# Reshaping an antibody interface with a GntR-type protein

The target was an HTH gntR-type domain-containing protein.

Target sequence: MIISINEMSEIPIYQQIRNQIVQGISDGRLSPGEQLPTVRGLAEEIGINSMTVNKAYSLLKQEGYIFADRRSGARVRKEFAVTKGLSEKSKELLQQIISEAKVSGMTKEEFFEICGKLYE

Starting antibody Fv: VH: QVQLQESGPGLVKPSETLSLTCTVSGGFTSKGRYSWVRQPPGKGLEWIGYIFSRGSTSYNPSLKSRLTISVDMSKSQFSLTLSSATAADTAVYYCARFSYGGRDDYADYWGQGTLVTVSS VL: DIVMTQSPLSLPVTPGEPASISCRSSQSLEDFDGDYLLAWYLQKPGQSPQLLIYLDDNRASGVPDRFSGSGSGTDFTLKISRVEAEDVGVYYCMQDFQDPHTFGQGTRLEIK

All structures and binding outcomes here were predicted by computation, and none was measured.

## CDR-H2 and the light-chain loops

The first mutant combined H:p.Ser56Asp and L:p.Gly34Ser. (H: and L: mark the heavy and light chains, target residues have no prefix, and each chain is numbered sequentially.) H:Ser56 had hydrogen-bonded to the Gly47 backbone, while L:Gly34 grazed Arg70. Computed binding fell far below the baseline, the best design so far. No reliable pose emerged to explain why.

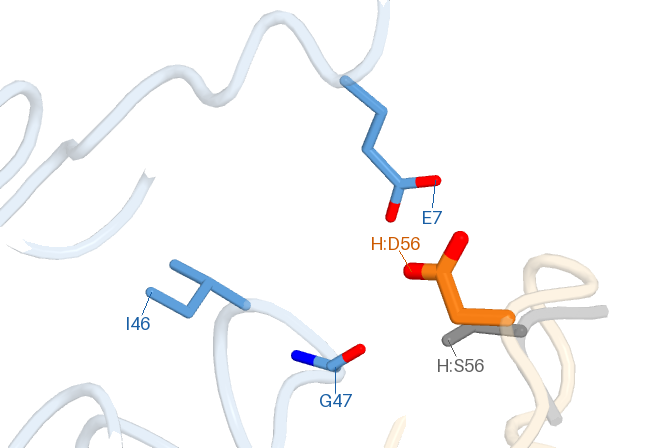
H:p.Ser56Asp beside Glu7, Ile46 and Gly47, with the old side chain gray, the new one orange and target residues blue. Each close-up shows one of several predicted models, with close polar atoms joined by dashes; some don't hold up in repeat predictions, and the text doesn't count them.

Next came L:p.Phe32Val with L:p.Asp33Ala. L:Phe32 had hydrogen-bonded through its backbone to Asn54 and lain against Tyr57, Ser58, Lys61, Ile66, Ala68 and Ala74. L:Asp33 had touched Thr38 and bonded to the Val39 backbone. Computed binding held level, and the baseline stayed. Valine retained Asn54, Tyr57 and Ser58, while alanine made only glancing contacts. New packing elsewhere on Val39 and Arg40 may have offset the losses.

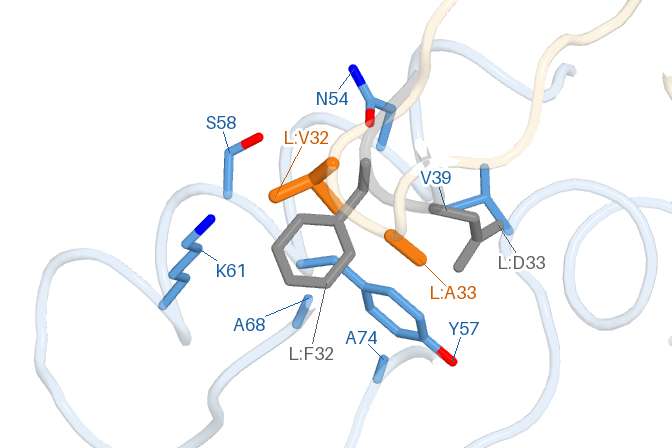
L:p.Phe32Val and L:p.Asp33Ala near Val39, Asn54, Tyr57 and Ser58.

L:p.Phe32Leu replaced the same ring, alongside L:p.Gln98Glu at a residue resting on Met51. The modelled interface deteriorated. The pose was too uncertain to read, and neither mutation could be blamed alone.

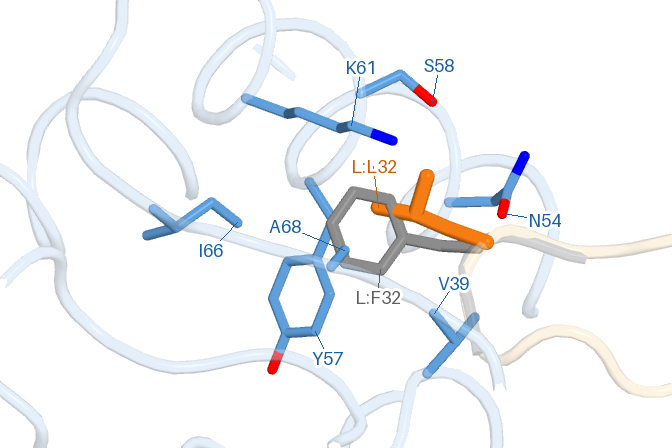
L:p.Phe32Leu near Asn54, Tyr57, Ser58 and Lys61.

H:p.Ser56Asn changed only the serine bonded to Gly47. Computed binding was essentially unchanged, so serine remained. Asparagine preserved the backbone hydrogen bond. Both side chains can donate such a bond and aspartate cannot, which might partly account for the first mutant.

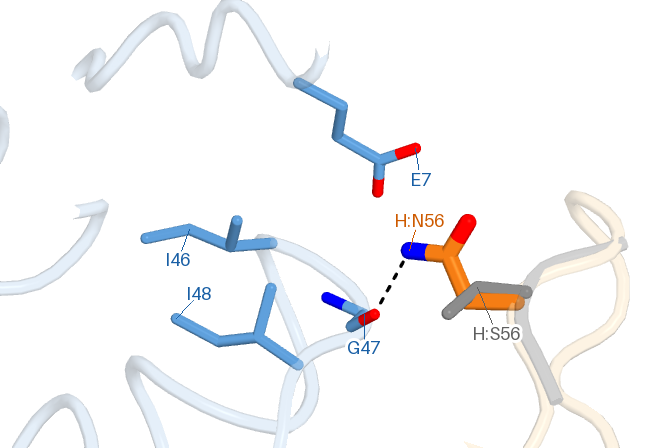
H:p.Ser56Asn beside Glu7, Ile46, Gly47 and Ile48.

L:p.Asp33Leu and L:p.Phe97Tyr altered, respectively, the contact with Thr38 and Val39 and a ring lying on Met51. Computed binding went down sharply, leaving no dependable pose. Leucine may have been too bulky here, although the added tyrosine hydroxyl could also have been responsible.

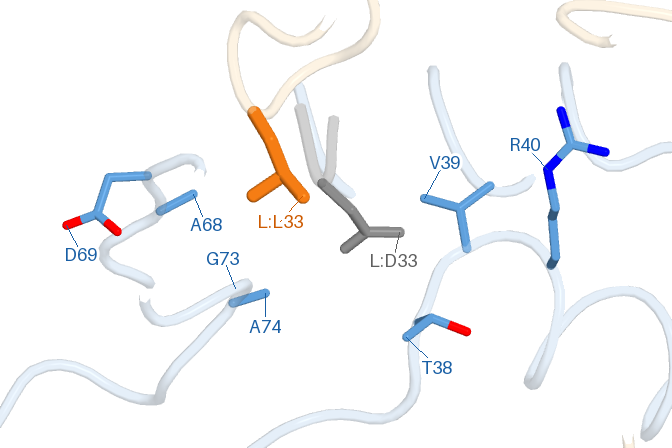
L:p.Asp33Leu near Thr38, Val39 and Arg40.

## CDR-H3 and the tip of CDR-L1

H:p.Gly101Asp added an acidic side chain where glycine had skimmed Thr38, Gly41 and Glu44. The modelled interface improved, and this mutant became the baseline. The aspartate itself found no lasting target partner. However, H:Arg33 gained a salt bridge to Glu44 as H:Lys31 and H:Gly32 released that residue, and H:Arg54 settled against Gly47. The benefit was probably indirect, perhaps through a change in loop shape.

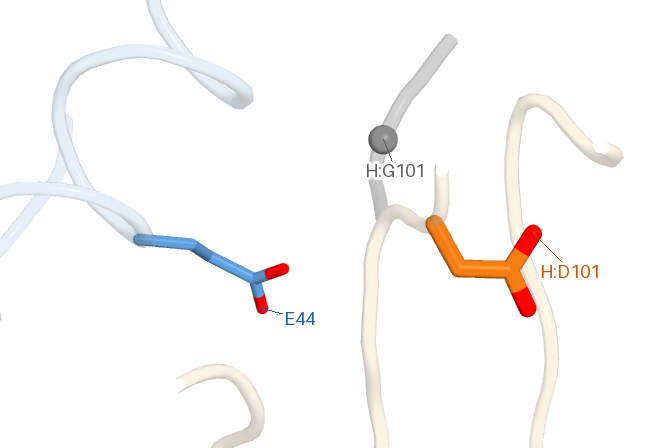
H:p.Gly101Asp shown with Glu44.

On that background, L:p.Phe32Ser and L:p.Asp33Ala removed the ring lying along the Asn54–Lys61 helix and the acid bonded to Val39. Computed binding went up, and both mutations were carried forward. L:Ser32 hydrogen-bonded to the side chain and backbone of Asn54, reached Lys61 through its own backbone, and still touched Tyr57 and Ser58. L:Ala33 also met Tyr57. Small residues plausibly let the loop fit the helix closely, outweighing the salt bridges to Arg40 lost by L:Asp31 and L:Asp35.

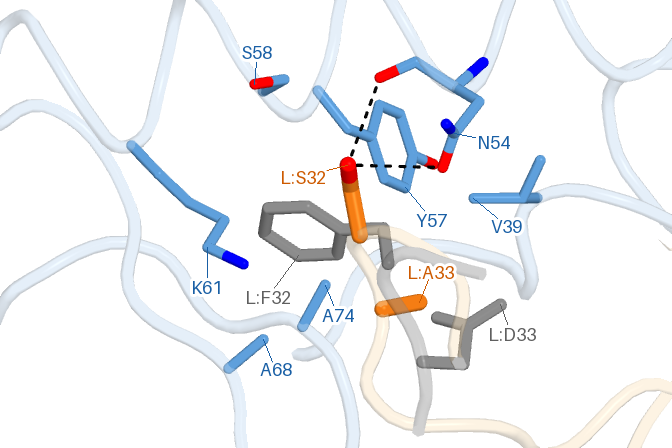
L:p.Phe32Ser and L:p.Asp33Ala near Asn54, Tyr57, Ser58 and Lys61.

## Around Arg40, Arg70 and Glu7

H:p.Ser99Asp, at a residue just brushing Glu44, was paired with L:p.Asp96Asn, at one salt-bridged to Arg40. Computed binding declined. L:Asn96 still lay against Arg40 but lacked the bridge, and H:Asp99 remained at the fringe of Glu44. Either the lost attraction or an acid placed near another acid could have been the cost.

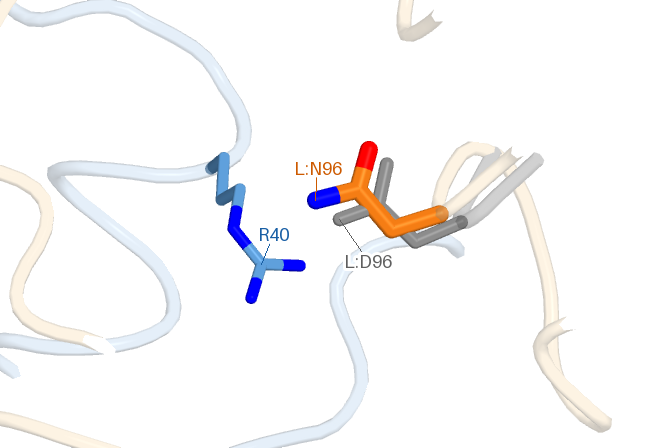
L:p.Asp96Asn beside Arg40.

L:p.Asp56Trp exchanged a salt-bridge partner of Arg70 for a large aromatic residue. The modelled interface deteriorated. Tryptophan only grazed the arginine, suggesting that its broad surface did not replace the charge pairing.

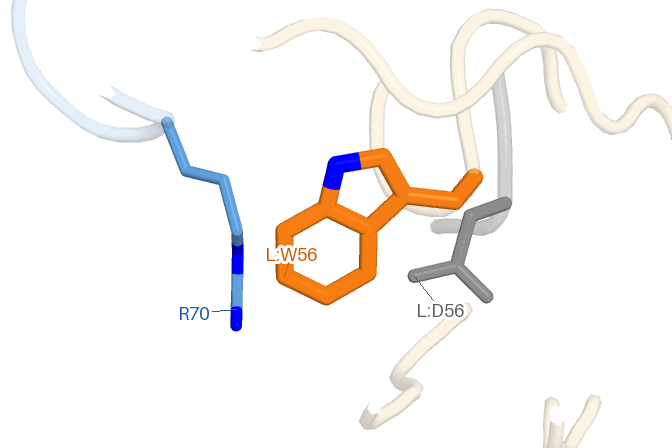
L:p.Asp56Trp beside Arg70.

Another mutant joined H:p.Tyr50Met to L:p.Gly34Asn. The tyrosine had no persistent target contact, and the glycine lightly touched Ala68, Asp69 and Arg70. Computed binding dropped steeply. Methionine stayed clear of the target and asparagine actually gained packing on Ala68 and Asp69, so the contacts did not explain the drop. Both mutants that replaced L:Gly34 fared badly, but neither isolated it.

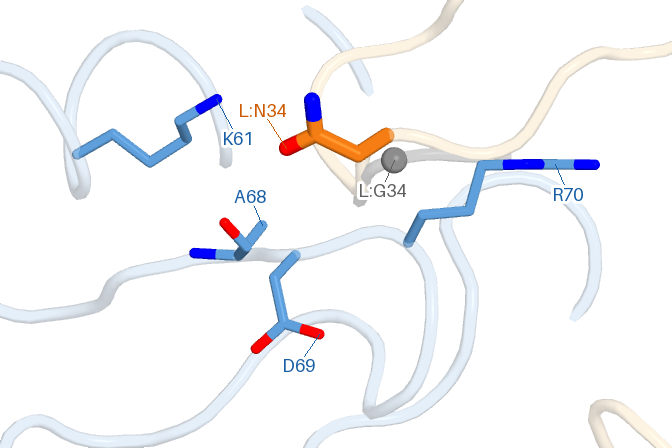
L:p.Gly34Asn near Lys61, Ala68, Asp69 and Arg70.

H:p.Arg54Asn came with L:p.Ser32Leu. The arginine had bridged to Glu7 and bonded to the Ile46 and Gly47 backbones, while the serine held Asn54. The modelled interface deteriorated greatly. The antibody adopted a different pose, with H:Asn54 at Glu63, Gly64 and Phe80, and L:Leu32 at Arg70. Losing either polar anchor, or both, may have dislodged it.

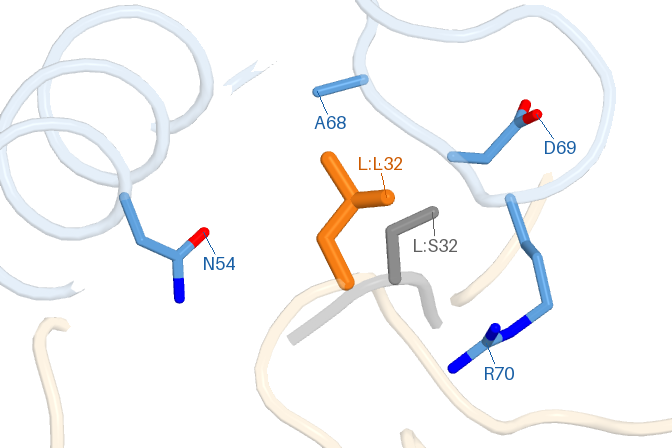
L:p.Ser32Leu with Asn54, Ala68, Asp69 and Arg70, the old binder overlaid on the new pose.

## The Val39–Glu44 helix

H:p.Arg33Thr shortened a side chain that bridged to Glu44, hydrogen-bonded to Ser50 and lay against the like-charged Arg40. Computed binding went down. Threonine scarcely reached Glu44, so the arginine's favorable contacts had apparently outweighed any repulsion.

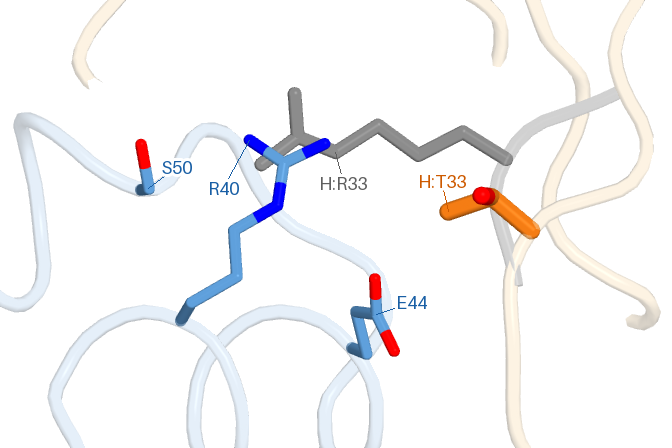
H:p.Arg33Thr near Arg40, Glu44 and Ser50.

L:p.Asp31Met put a hydrophobic residue where aspartate had rested on Val39. A large fall in computed binding followed, with no trustworthy pose. The old contact alone did not explain this; the aspartate may have helped shape CDR-L1.

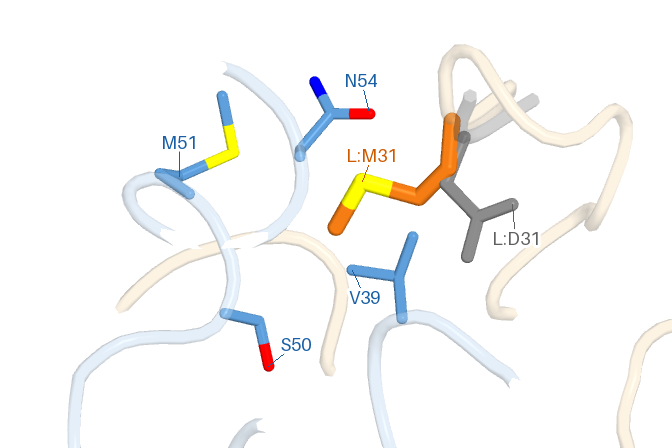
L:p.Asp31Met near Val39, Ser50, Met51 and Asn54.

H:p.Ser99Val and H:p.Tyr100His changed neighbors in CDR-H3. Serine had brushed Glu44, while tyrosine lay against Arg40 and Glu44 and bonded to the latter through its backbone. Computed binding rose, making this the new baseline. Histidine kept only the backbone bond, valine remained peripheral, and L:Asp96 lost its salt bridge to Arg40. These contacts offered no reason for the gain, and neither mutation could be credited separately.

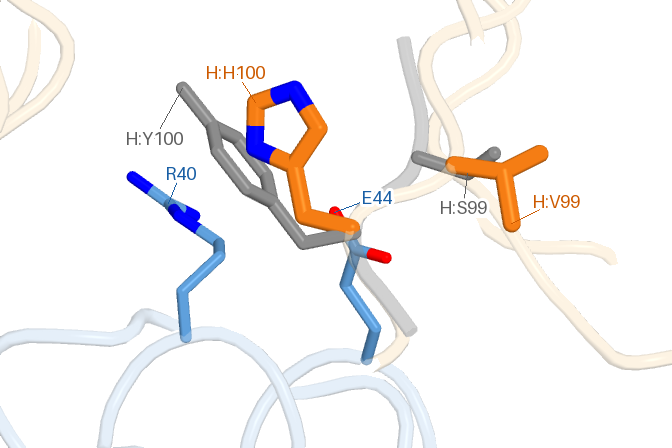
H:p.Ser99Val and H:p.Tyr100His near Arg40 and Glu44.

H:p.Phe98Trp enlarged a residue that hardly touched Glu44. The modelled interface was about as good as before, and phenylalanine was retained. Tryptophan was equally marginal, and gains elsewhere, including the restored L:Asp96 bridge to Arg40, brought no clear benefit.

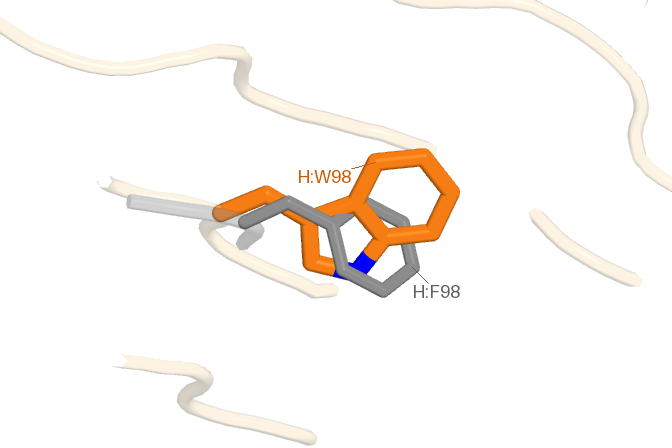
H:p.Phe98Trp, with no target residue near enough to draw.

L:p.Ala33Asp restored the original acid where alanine had rested on Tyr57. Computed binding plunged. Aspartate returned to Thr38 and the Val39 backbone but left Tyr57, while H:Arg54 lost its Glu7 bridge and Gly47 hydrogen bond. This reversal isolated the value of alanine in this background, and suggested that a local hydrogen bond can shift an antibody at the expense of distant contacts.

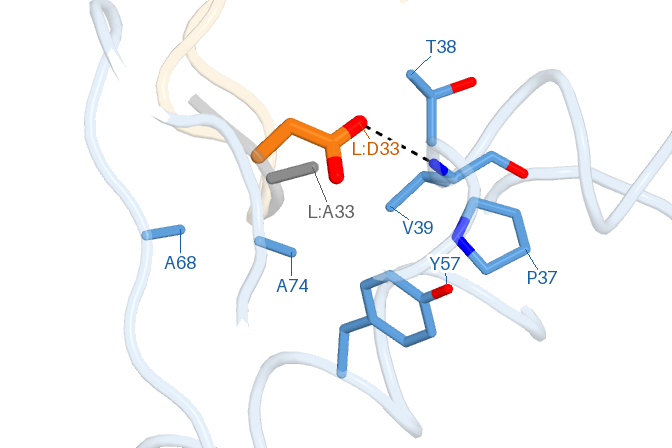
L:p.Ala33Asp near Thr38, Val39 and Tyr57.

## The interface as a whole

The best design carried H:p.Ser99Val, H:p.Tyr100His, H:p.Gly101Asp, L:p.Phe32Ser and L:p.Asp33Ala. Its computed binding was far above that of the starting antibody, and its interface was predicted with moderate confidence.

Final antibody Fv: VH: QVQLQESGPGLVKPSETLSLTCTVSGGFTSKGRYSWVRQPPGKGLEWIGYIFSRGSTSYNPSLKSRLTISVDMSKSQFSLTLSSATAADTAVYYCARFVHDGRDDYADYWGQGTLVTVSS VL: DIVMTQSPLSLPVTPGEPASISCRSSQSLEDSAGDYLLAWYLQKPGQSPQLLIYLDDNRASGVPDRFSGSGSGTDFTLKISRVEAEDVGVYYCMQDFQDPHTFGQGTRLEIK

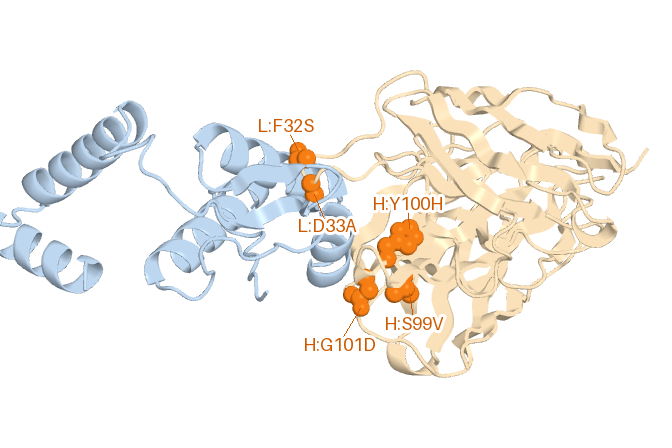
The final complex, with the target pale blue, the binder pale orange and side chains that differ from the start as orange spheres.

The predictions favored a compact CDR-L1 tip against Asn54 and Tyr57, with a small hydrogen-bonding residue at L:32 and alanine at L:33. They also favored complementary charges: H:Arg33 facing Glu44, H:Arg54 facing Glu7, and L:Asp56 facing Arg70. In CDR-H3, they preferred H:Asp101 and the H:Val99–H:His100 pair, with the backbone bond to Glu44 preserved. H:Phe52 against Gly47 and Ile48, and L:Phe97 and L:Gln98 against Met51, supplied packing in both the starting and final models.

The predictions argued against removing those complementary charges, replacing L:Asp31 with methionine, or returning an acid to L:33. Leucine at L:32 or L:33, aspartate at H:56 and replacements for L:Gly34 also looked unfavorable, though only paired mutations supported those cautions.